# An antibody Fv against a Bacillota site-specific integrase

The binder covered a mostly helical face of this integrase, made up of its highly charged N-terminal helix and a neighboring loop and helix. All structures and outcomes here were computed, and none was tested in the lab.

Target sequence: MRTRIYRVQLFIDYLDDYGITSLSSLTAQHLSEYTRTIAGYHKKSISAILTTLRSFLRFLYLNGYHEKDNR

Starting Fv: VH: EVKLLESGGGLVQPGGSQKLSCAASGFTFGKGFMSWVRQAPGKGLEWIGEINKRSTFINYTPSLKDKFIISRDNAKNTLYLQMSKVRSEDTALYYCARQKPENIDYWGQGTTLTVSS VL: DIVMTQAAFSNPVTLGTSASISCRSSKSLLDDFGVTALYWYLQKPGQSPQLLIYQVSNRFSGVPDRFSSSGSGTDFTLRISRVEAEDVGVYYCAQSTENPWTFGGGTKLEIK

Predicted complex (target, then binder):
């Protein structure tokens, strides 16, 4: 599914602007700040993006890439 | 105003190589994905591929993957398409396009590649 | 690849009346997260494509409200009320639910 991978890649690219180089350093504040940058999109699109990213962050946590569950 | 200007087209022999350029202005080029799309004479639109802002994530239409290389130079606000082993079926108008999270919103005027038969 | 199918020509319309253009996909365009990545583009004679509608029903900035689109799953329709001479061109549907992006073959709007 292109849309899942694409949404994750956009978030990873956004994190590059903040100098985030390790997935283990992601915080809930990073997701919250990203959410503000997409606030102008349609509700269905915002919901899809956030659901995709929460699923991605849960994957990172469960596979040991992150010490906190930042869902 | 968003502007995308493709260049580098022209006449090329079969089996040859060509590099197309797309100069961007009116938006922050280094922040998002860019795409290439082509249109053969009298035909519809064909997506070639896309590249993220860091050039670490690049996707192609599978049949074109071994012939075309997308790259970008963010310092020059320029997107590139390197083509190799061109054939007559690669004759087309080549567009670069700006990609936003929800859509592809602006297209350039295109540059024409003609492969002699 | 997802195949997008359009008729090559619309039913001819009189200026000031409505037109409909159909698009069918070979696979559902609804993704796992509730978004249908279906787009409409217009290519006017001698011009590059311009975005009209994204994600089924969202009009792009500056697009008149006489353009609308509906549909779900595999069947989509673009409607143009009060067709004007400047609406002449080829209308493409496109999808980005799966790579590669694919476009329909285009539907030429005919005016009587």
């Amino acid at each position: 599914m292109r849309t899942r991978i694409y949404r994750v890649q956009l978030f990873i690219d956004y994190l590059d602007d903040y100098g985030i180089t390790s997935l283990s350093s992601l915080t809930a504040q990073h997701l919250s700040e990203y959410t503000r940058t997409i606030a102008g999109y349609h509700k269905k699109s915002i919901s899809a993006i956030l659901t995709t990213l929460r699923s991605f962050l849960r994957f990172l946590y469960l596979n040991g890439y992150h010490e906190k569950d930042n869902r | 105003e968003v502007k995308l200007l493709e260049s580098g087209g022209g006449l090329v022999q079969p089996g040859g190589s060509q590099k197309l350029s797309c100069a961007a202005s009116g938006f922050t080029f280094g922040k998002g994905f860019m795409s290439w799309v082509r249109q053969a004479p009298g035909k519809g639109l064909e997506w070639i591929g896309e590249i993220n802002k860091r050039s670490t994530f690049i996707n192609y239409t599978p049949s074109l993957k071994d012939k075309f290389i997308i790259s970008r130079d963010n310092a020059k606000n320029t997107l590139y398409l390197q083509m190799s082993k061109v054939r007559s079926e690669d004759t087309a108008l080549y567009y670069c396009a700006r990609q936003k999270p929800e859509n592809i919103d602006y297209w350039g005027q295109g540059t024409t590649l003609t492969v002699s038969s | 690849d997802i195949v997008m199918t359009q008729a090559a020509f619309s039913n001819p319309v009189t200026l000031g009346t409505s037109a409909s253009i159909s698009c069918r996909s070979s696979k559902s365009l609804l993704d796992d997260f509730g978004v249908t990545a279906l787009y409409w583009y217009l290519q006017k004679p001698g011009q590059s494509p311009q975005l009209l509608i994204y994600q089924v029903s969202n009009r792009f900035s500056g697009v008149p409200d006489r353009f609308s689109s509906s549909g779900s799953g595999t069947d989509f329709t673009l409607r143009i009320s009060r067709v004007e001479a400047e609406d002449v061109g080829v209308y493409y549907c496109a999808q980005s639910t799966e790579n590669p992006w694919t476009f329909g073959g285009g539907t030429k709007l005919e005016i009587k």

Numbering runs sequentially along each chain, not by an antibody scheme. Each variant was compared with the parent, the best design up to that point.

## The heavy-chain loops and light-chain CDR-L1

The first variant combined heavy-chain F57Y and E102Y. F57 had rested on target I5 and Q9, while E102 lay against Y41 and hydrogen-bonded to S45. The pair was predicted to bind much worse. The Fv shifted, putting Y57 on target I38 and Y41, and Y102 among T27, Q29 and H30. The original site may not have accommodated both tyrosines.

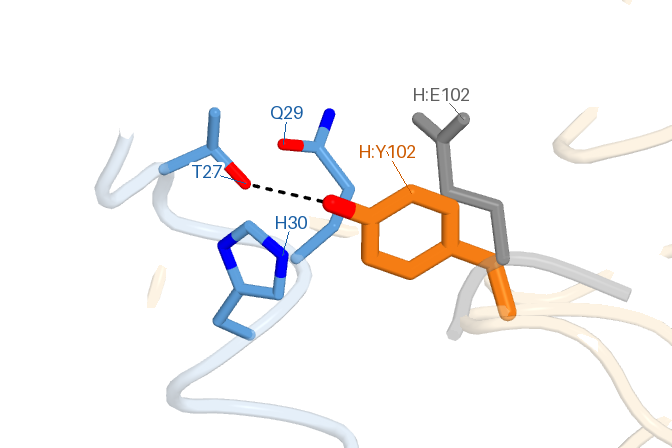
Heavy-chain E102Y near target T27, Q29 and H30, with the old binder overlaid on the new pose (old side chain gray, new orange, target blue). The close-ups each come from a single predicted structure, whose polar contacts are dashed; some don't hold up in repeat predictions, and the text doesn't count them.

Light-chain D32A removed a carboxylate that touched target M1 and formed a salt bridge with R4. Predicted binding hardly changed, and the parent stayed. The pose differed and A32 had no lasting contact, so the contacts left the tie unexplained.

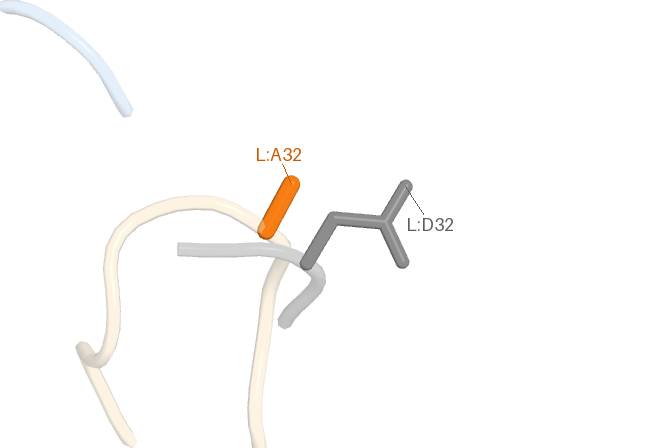
Light-chain D32A, with the old binder overlaid on the new pose and no target residue close enough to draw.

Light-chain D32Y replaced the same aspartate, together with light-chain N58Q, where the asparagine had touched target H42. This too was computed to be neutral and was not kept. In an altered pose, Y32 grazed the target's R54 and Q58 found no steady partner.

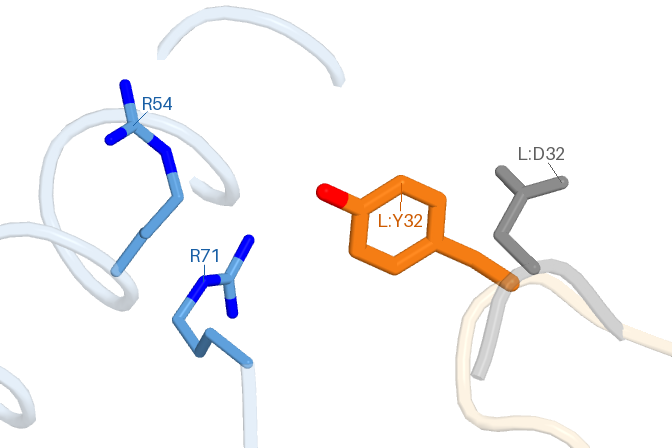
Light-chain D32Y near target R54 and R71, with the old binder overlaid on the new pose.

Next came light-chain F33A and N58L. F33 had spread across target R4, A48, T51 and T52, and N58 sat against H42. The variant was predicted to bind better and became the parent. A33 retained A48 and L58 retained H42, while light-chain Y54 eased off H42. Relief of crowding or a more hydrophobic partner for the histidine could have been responsible.

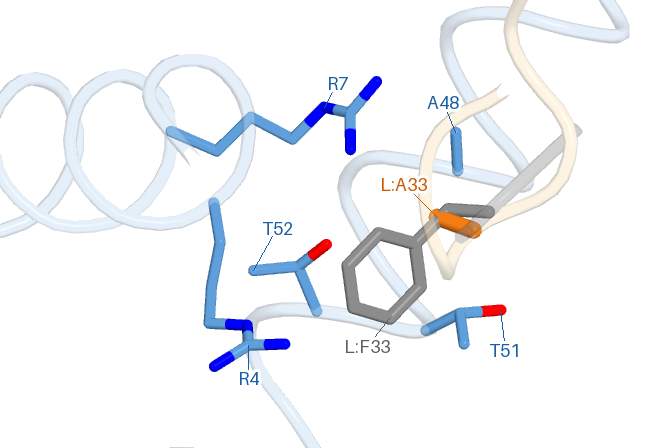
Light-chain F33A with target R4, R7, A48, T51 and T52.

## The middle of the N-terminal helix

Heavy-chain T56S and K100H changed a threonine that brushed target Q9 and a lysine whose backbone hydrogen-bonded to Y6. The combination was computed to be favorable, and both were carried forward. S56 still brushed Q9, and H100 lightly touched Y41. Heavy-chain P101 took over the backbone bond to Y6 and left L10, while E102 traded its S45 bond for contact with Y6 and R7. CDR-H3 may have settled into a better fit, though neither substitution was tested alone.

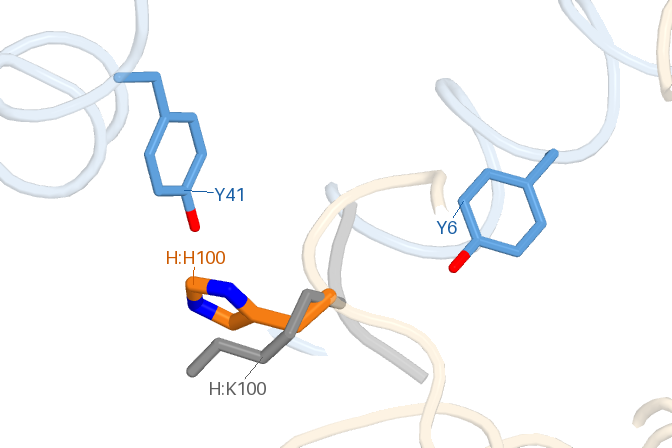
Heavy-chain K100H with target Y6 and Y41.

Heavy-chain F33Y was paired with light-chain S96G. The phenylalanine had covered target Y6, Q9 and L10, and the serine's backbone hydrogen-bonded to R2. Predicted binding was worse, so the parent stood. Those contacts all survived, leaving no visible cause. Burying a hydroxyl or loosening the loop with glycine might have carried a cost.

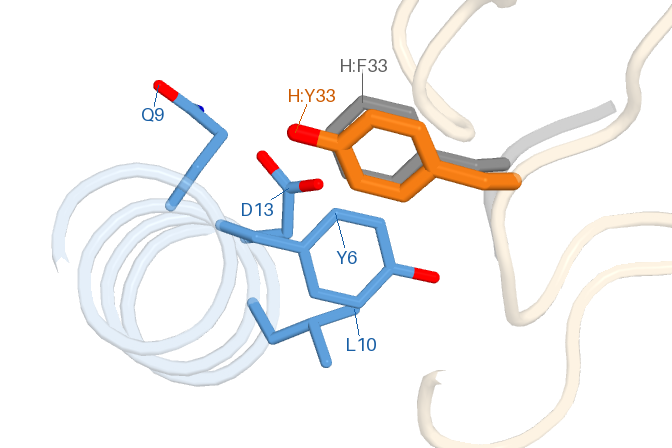
Heavy-chain F33Y with target Y6, Q9, L10 and D13.

## Around target R2 and the K44 helix

Light-chain Y54Q and S96K replaced a framework tyrosine that skimmed target H42 and S45, and the serine beside R2. These were computed to be strongly unfavorable and were dropped. The Fv could not be placed reliably, so any explanation is tentative, but a lysine near R2 could have been repelled.

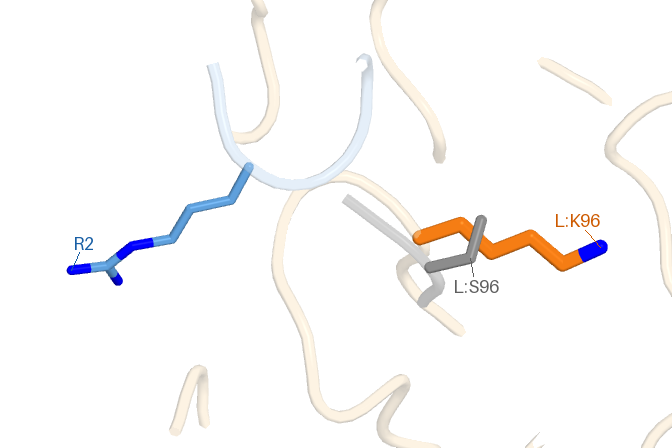
Light-chain S96K with target R2.

Light-chain V35Y enlarged a valine that touched only target A48. It was predicted to bind better and joined the parent. The tyrosine reached K44 as well as A48, although light-chain Q55 lost a hydrogen bond to S45. The ring probably helped by covering the hydrocarbon part of the lysine.

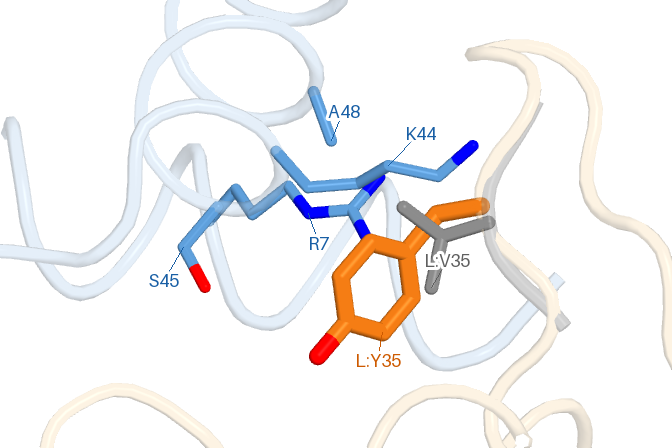
Light-chain V35Y with target R7, K44, S45 and A48.

Heavy-chain K53S and E102A removed opposite charges. K53 had formed a salt bridge with target D17 and a hydrogen bond to the D13 backbone, and E102 now touched Y6 and paired with R7. Predicted binding fell sharply, and the variant was discarded. S53 hydrogen-bonded to D17, but A102 ended up by target Y18 and E33, and the light-chain S96 bond to R2 vanished. Losing these charge pairs likely unseated the Fv.

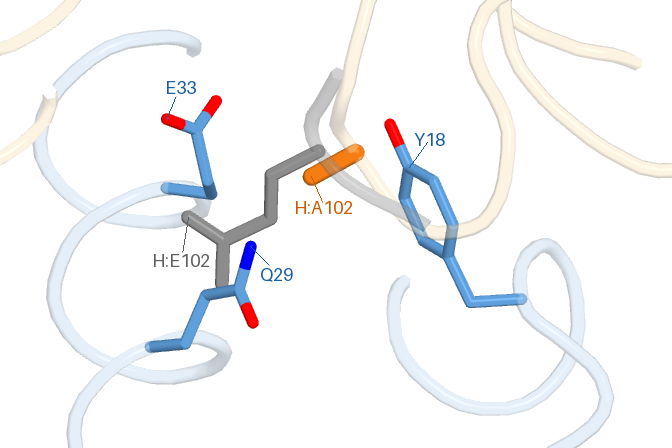
Heavy-chain E102A near target Y18, Q29 and E33, with the old binder overlaid on the new pose.

Light-chain Y35V took away the ring on target K44 and A48, while light-chain N99D changed an asparagine hydrogen-bonded to R2. The result was computed to be unfavorable and was not adopted. D99 gained a salt bridge to R2, but S96 lost its bond there and V35 no longer reached K44. Given the earlier V35Y result, the missing ring could account for the decline.

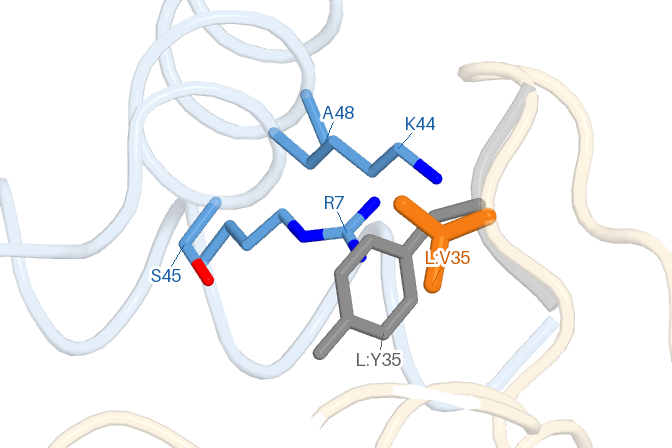
Light-chain Y35V with target R7, K44, S45 and A48.

Light-chain D32E lengthened the acid beside target M1 and R4. Predicted binding stayed level, and the parent was retained. Glutamate preserved both the M1 contact and the R4 salt bridge, suggesting that this edge tolerated either length.

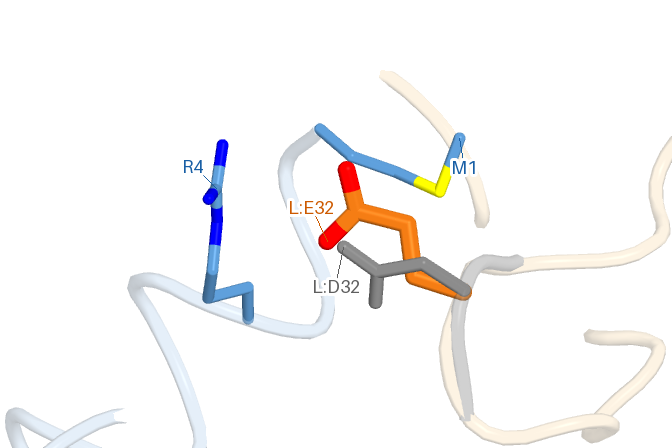
Light-chain D32E with target M1 and R4.

Heavy-chain E50Y replaced the salt-bridge partner of target R2, alongside light-chain Y54L at the light contact with H42 and S45. The variant was predicted to bind far worse and was set aside. Y50 only grazed Y6, L54 had no steady contact, and heavy-chain bonds from K53 to D13 and Q99 to Y6 broke. Exchanging R2's counter-charge for a bulky ring was a plausible cause, although Y54L may have contributed.

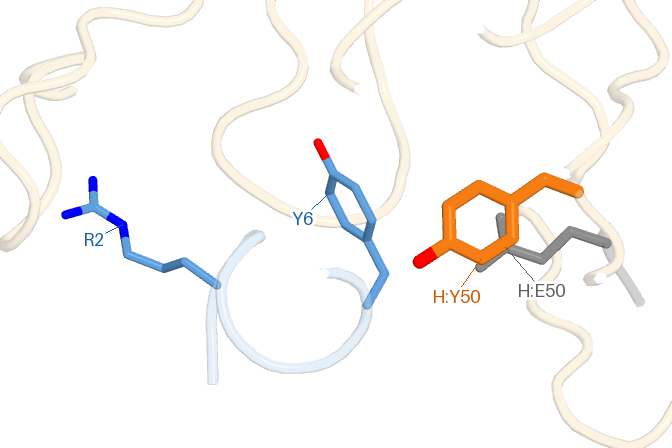
Heavy-chain E50Y with target R2 and Y6.

Light-chain Q55W and N99Q altered a glutamine just touching target K44 and the asparagine bonded to R2. They were computed to be very unfavorable, leaving the parent in place. W55 lay across K44, S45 and A48 and hydrogen-bonded to S45, but Q99 lost R2 and light-chain A33 left A48. The added surface apparently could not offset the disruption.

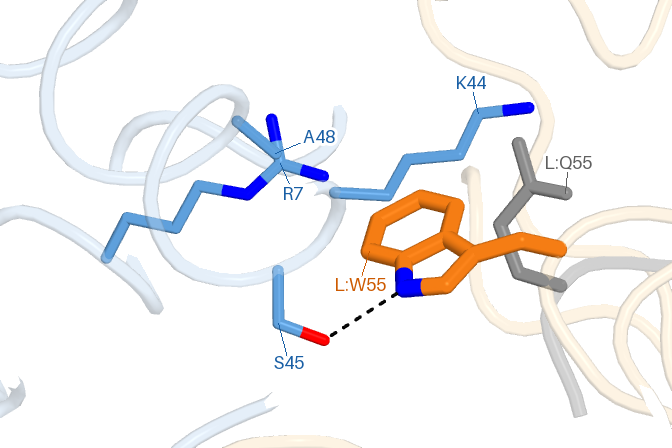
Light-chain Q55W with target R7, K44, S45 and A48.

## The charged edges

Light-chain Q55E put an acid at that same faint contact with target K44. It was computed to make little difference and was not kept. A salt bridge to K44 formed, but its benefit may have been canceled by the cost of shedding water.

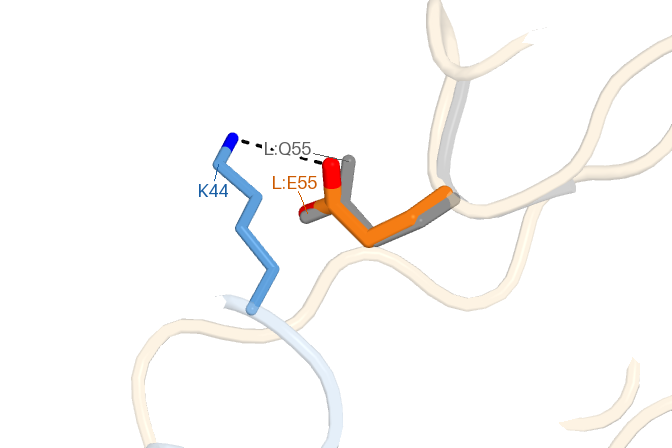
Light-chain Q55E with target K44.

Heavy-chain R54M replaced an arginine that paired with target D13 and leaned on D16. Predicted binding was about equal, so the parent remained. Methionine touched both aspartates, suggesting that contact could stand in for charge here.

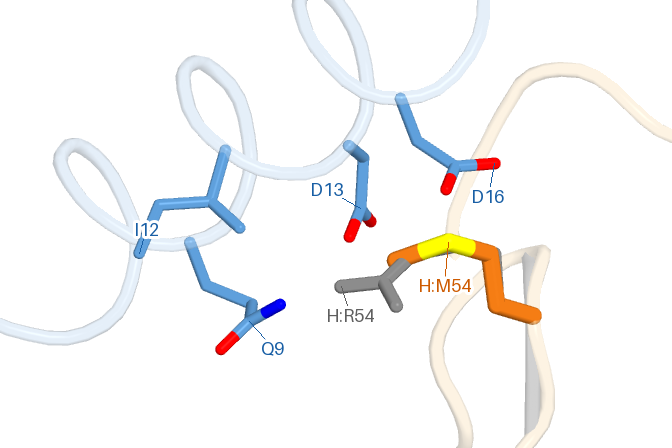
Heavy-chain R54M with target Q9, I12, D13 and D16.

Light-chain D32V and T97W changed the acid next to target M1 and R4, and a threonine bonded backbone to backbone with R2. The pair was predicted to bind much worse and was rejected. W97 kept that bond and touched M1, but V32 disengaged. Light-chain contacts from D31 to T3 and Y35 to K44 also went, as did heavy-chain N52's packing against D13. Since other D32 replacements were tolerated, the bulky tryptophan was the likelier cause, though this was not isolated.

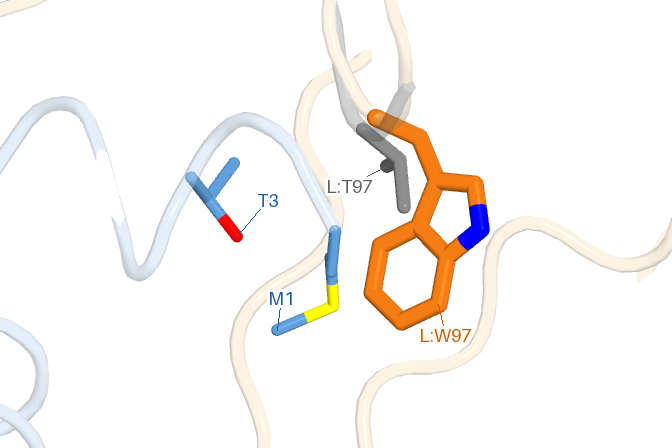
Light-chain T97W with target M1 and T3.

## The whole interface

The best design carried heavy-chain T56S and K100H with light-chain F33A, V35Y and N58L. It was predicted to bind far better than the start, with a confidently modeled interface.

Final Fv: VH: EVKLLESGGGLVQPGGSQKLSCAASGFTFGKGFMSWVRQAPGKGLEWIGEINKRSSFINYTPSLKDKFIISRDNAKNTLYLQMSKVRSEDTALYYCARQHPENIDYWGQGTTLTVSS VL: DIVMTQAAFSNPVTLGTSASISCRSSKSLLDDAGYTALYWYLQKPGQSPQLLIYQVSLRFSGVPDRFSSSGSGTDFTLRISRVEAEDVGVYYCAQSTENPWTFGGGTKLEIK

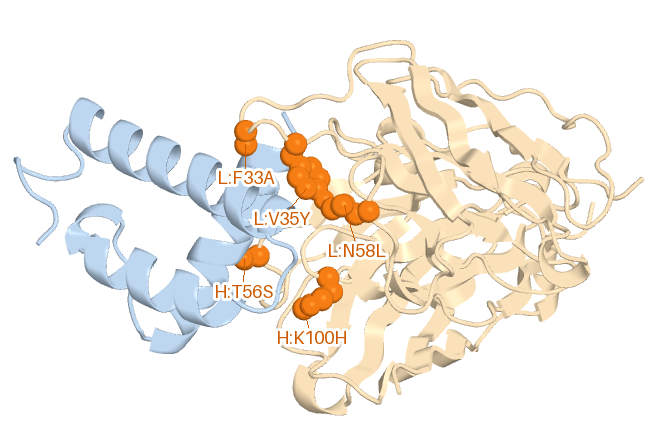
The final complex, with the target pale blue, the binder pale orange and side chains differing from the start as orange spheres.

The predictions favor charge complementarity along the target's N-terminal helix. That means acids at heavy-chain E50 for R2, acids at heavy-chain E102 and light-chain D31 for R7, and a base at heavy-chain K53 for D17. They also favor keeping heavy-chain F33 and F57 on the patch formed by target I5, Y6, Q9 and L10, and light-chain S96, T97 and N99 hydrogen-bonded to R2. Most of this evidence came from paired substitutions or unchanged contacts, so individual contributions remain uncertain.

On the neighboring helix and loop, the clearest preference is light-chain Y35 over target K44 and A48. A small light-chain A33 and a hydrophobic L58 are favored as a pair, as are heavy-chain S56 and H100. Salt bridges from light-chain positions 32 and 55 and heavy-chain position 54 appear optional. The predictions argue against bulk or positive charge around target R2, and against adding surface contact at the expense of the central polar network.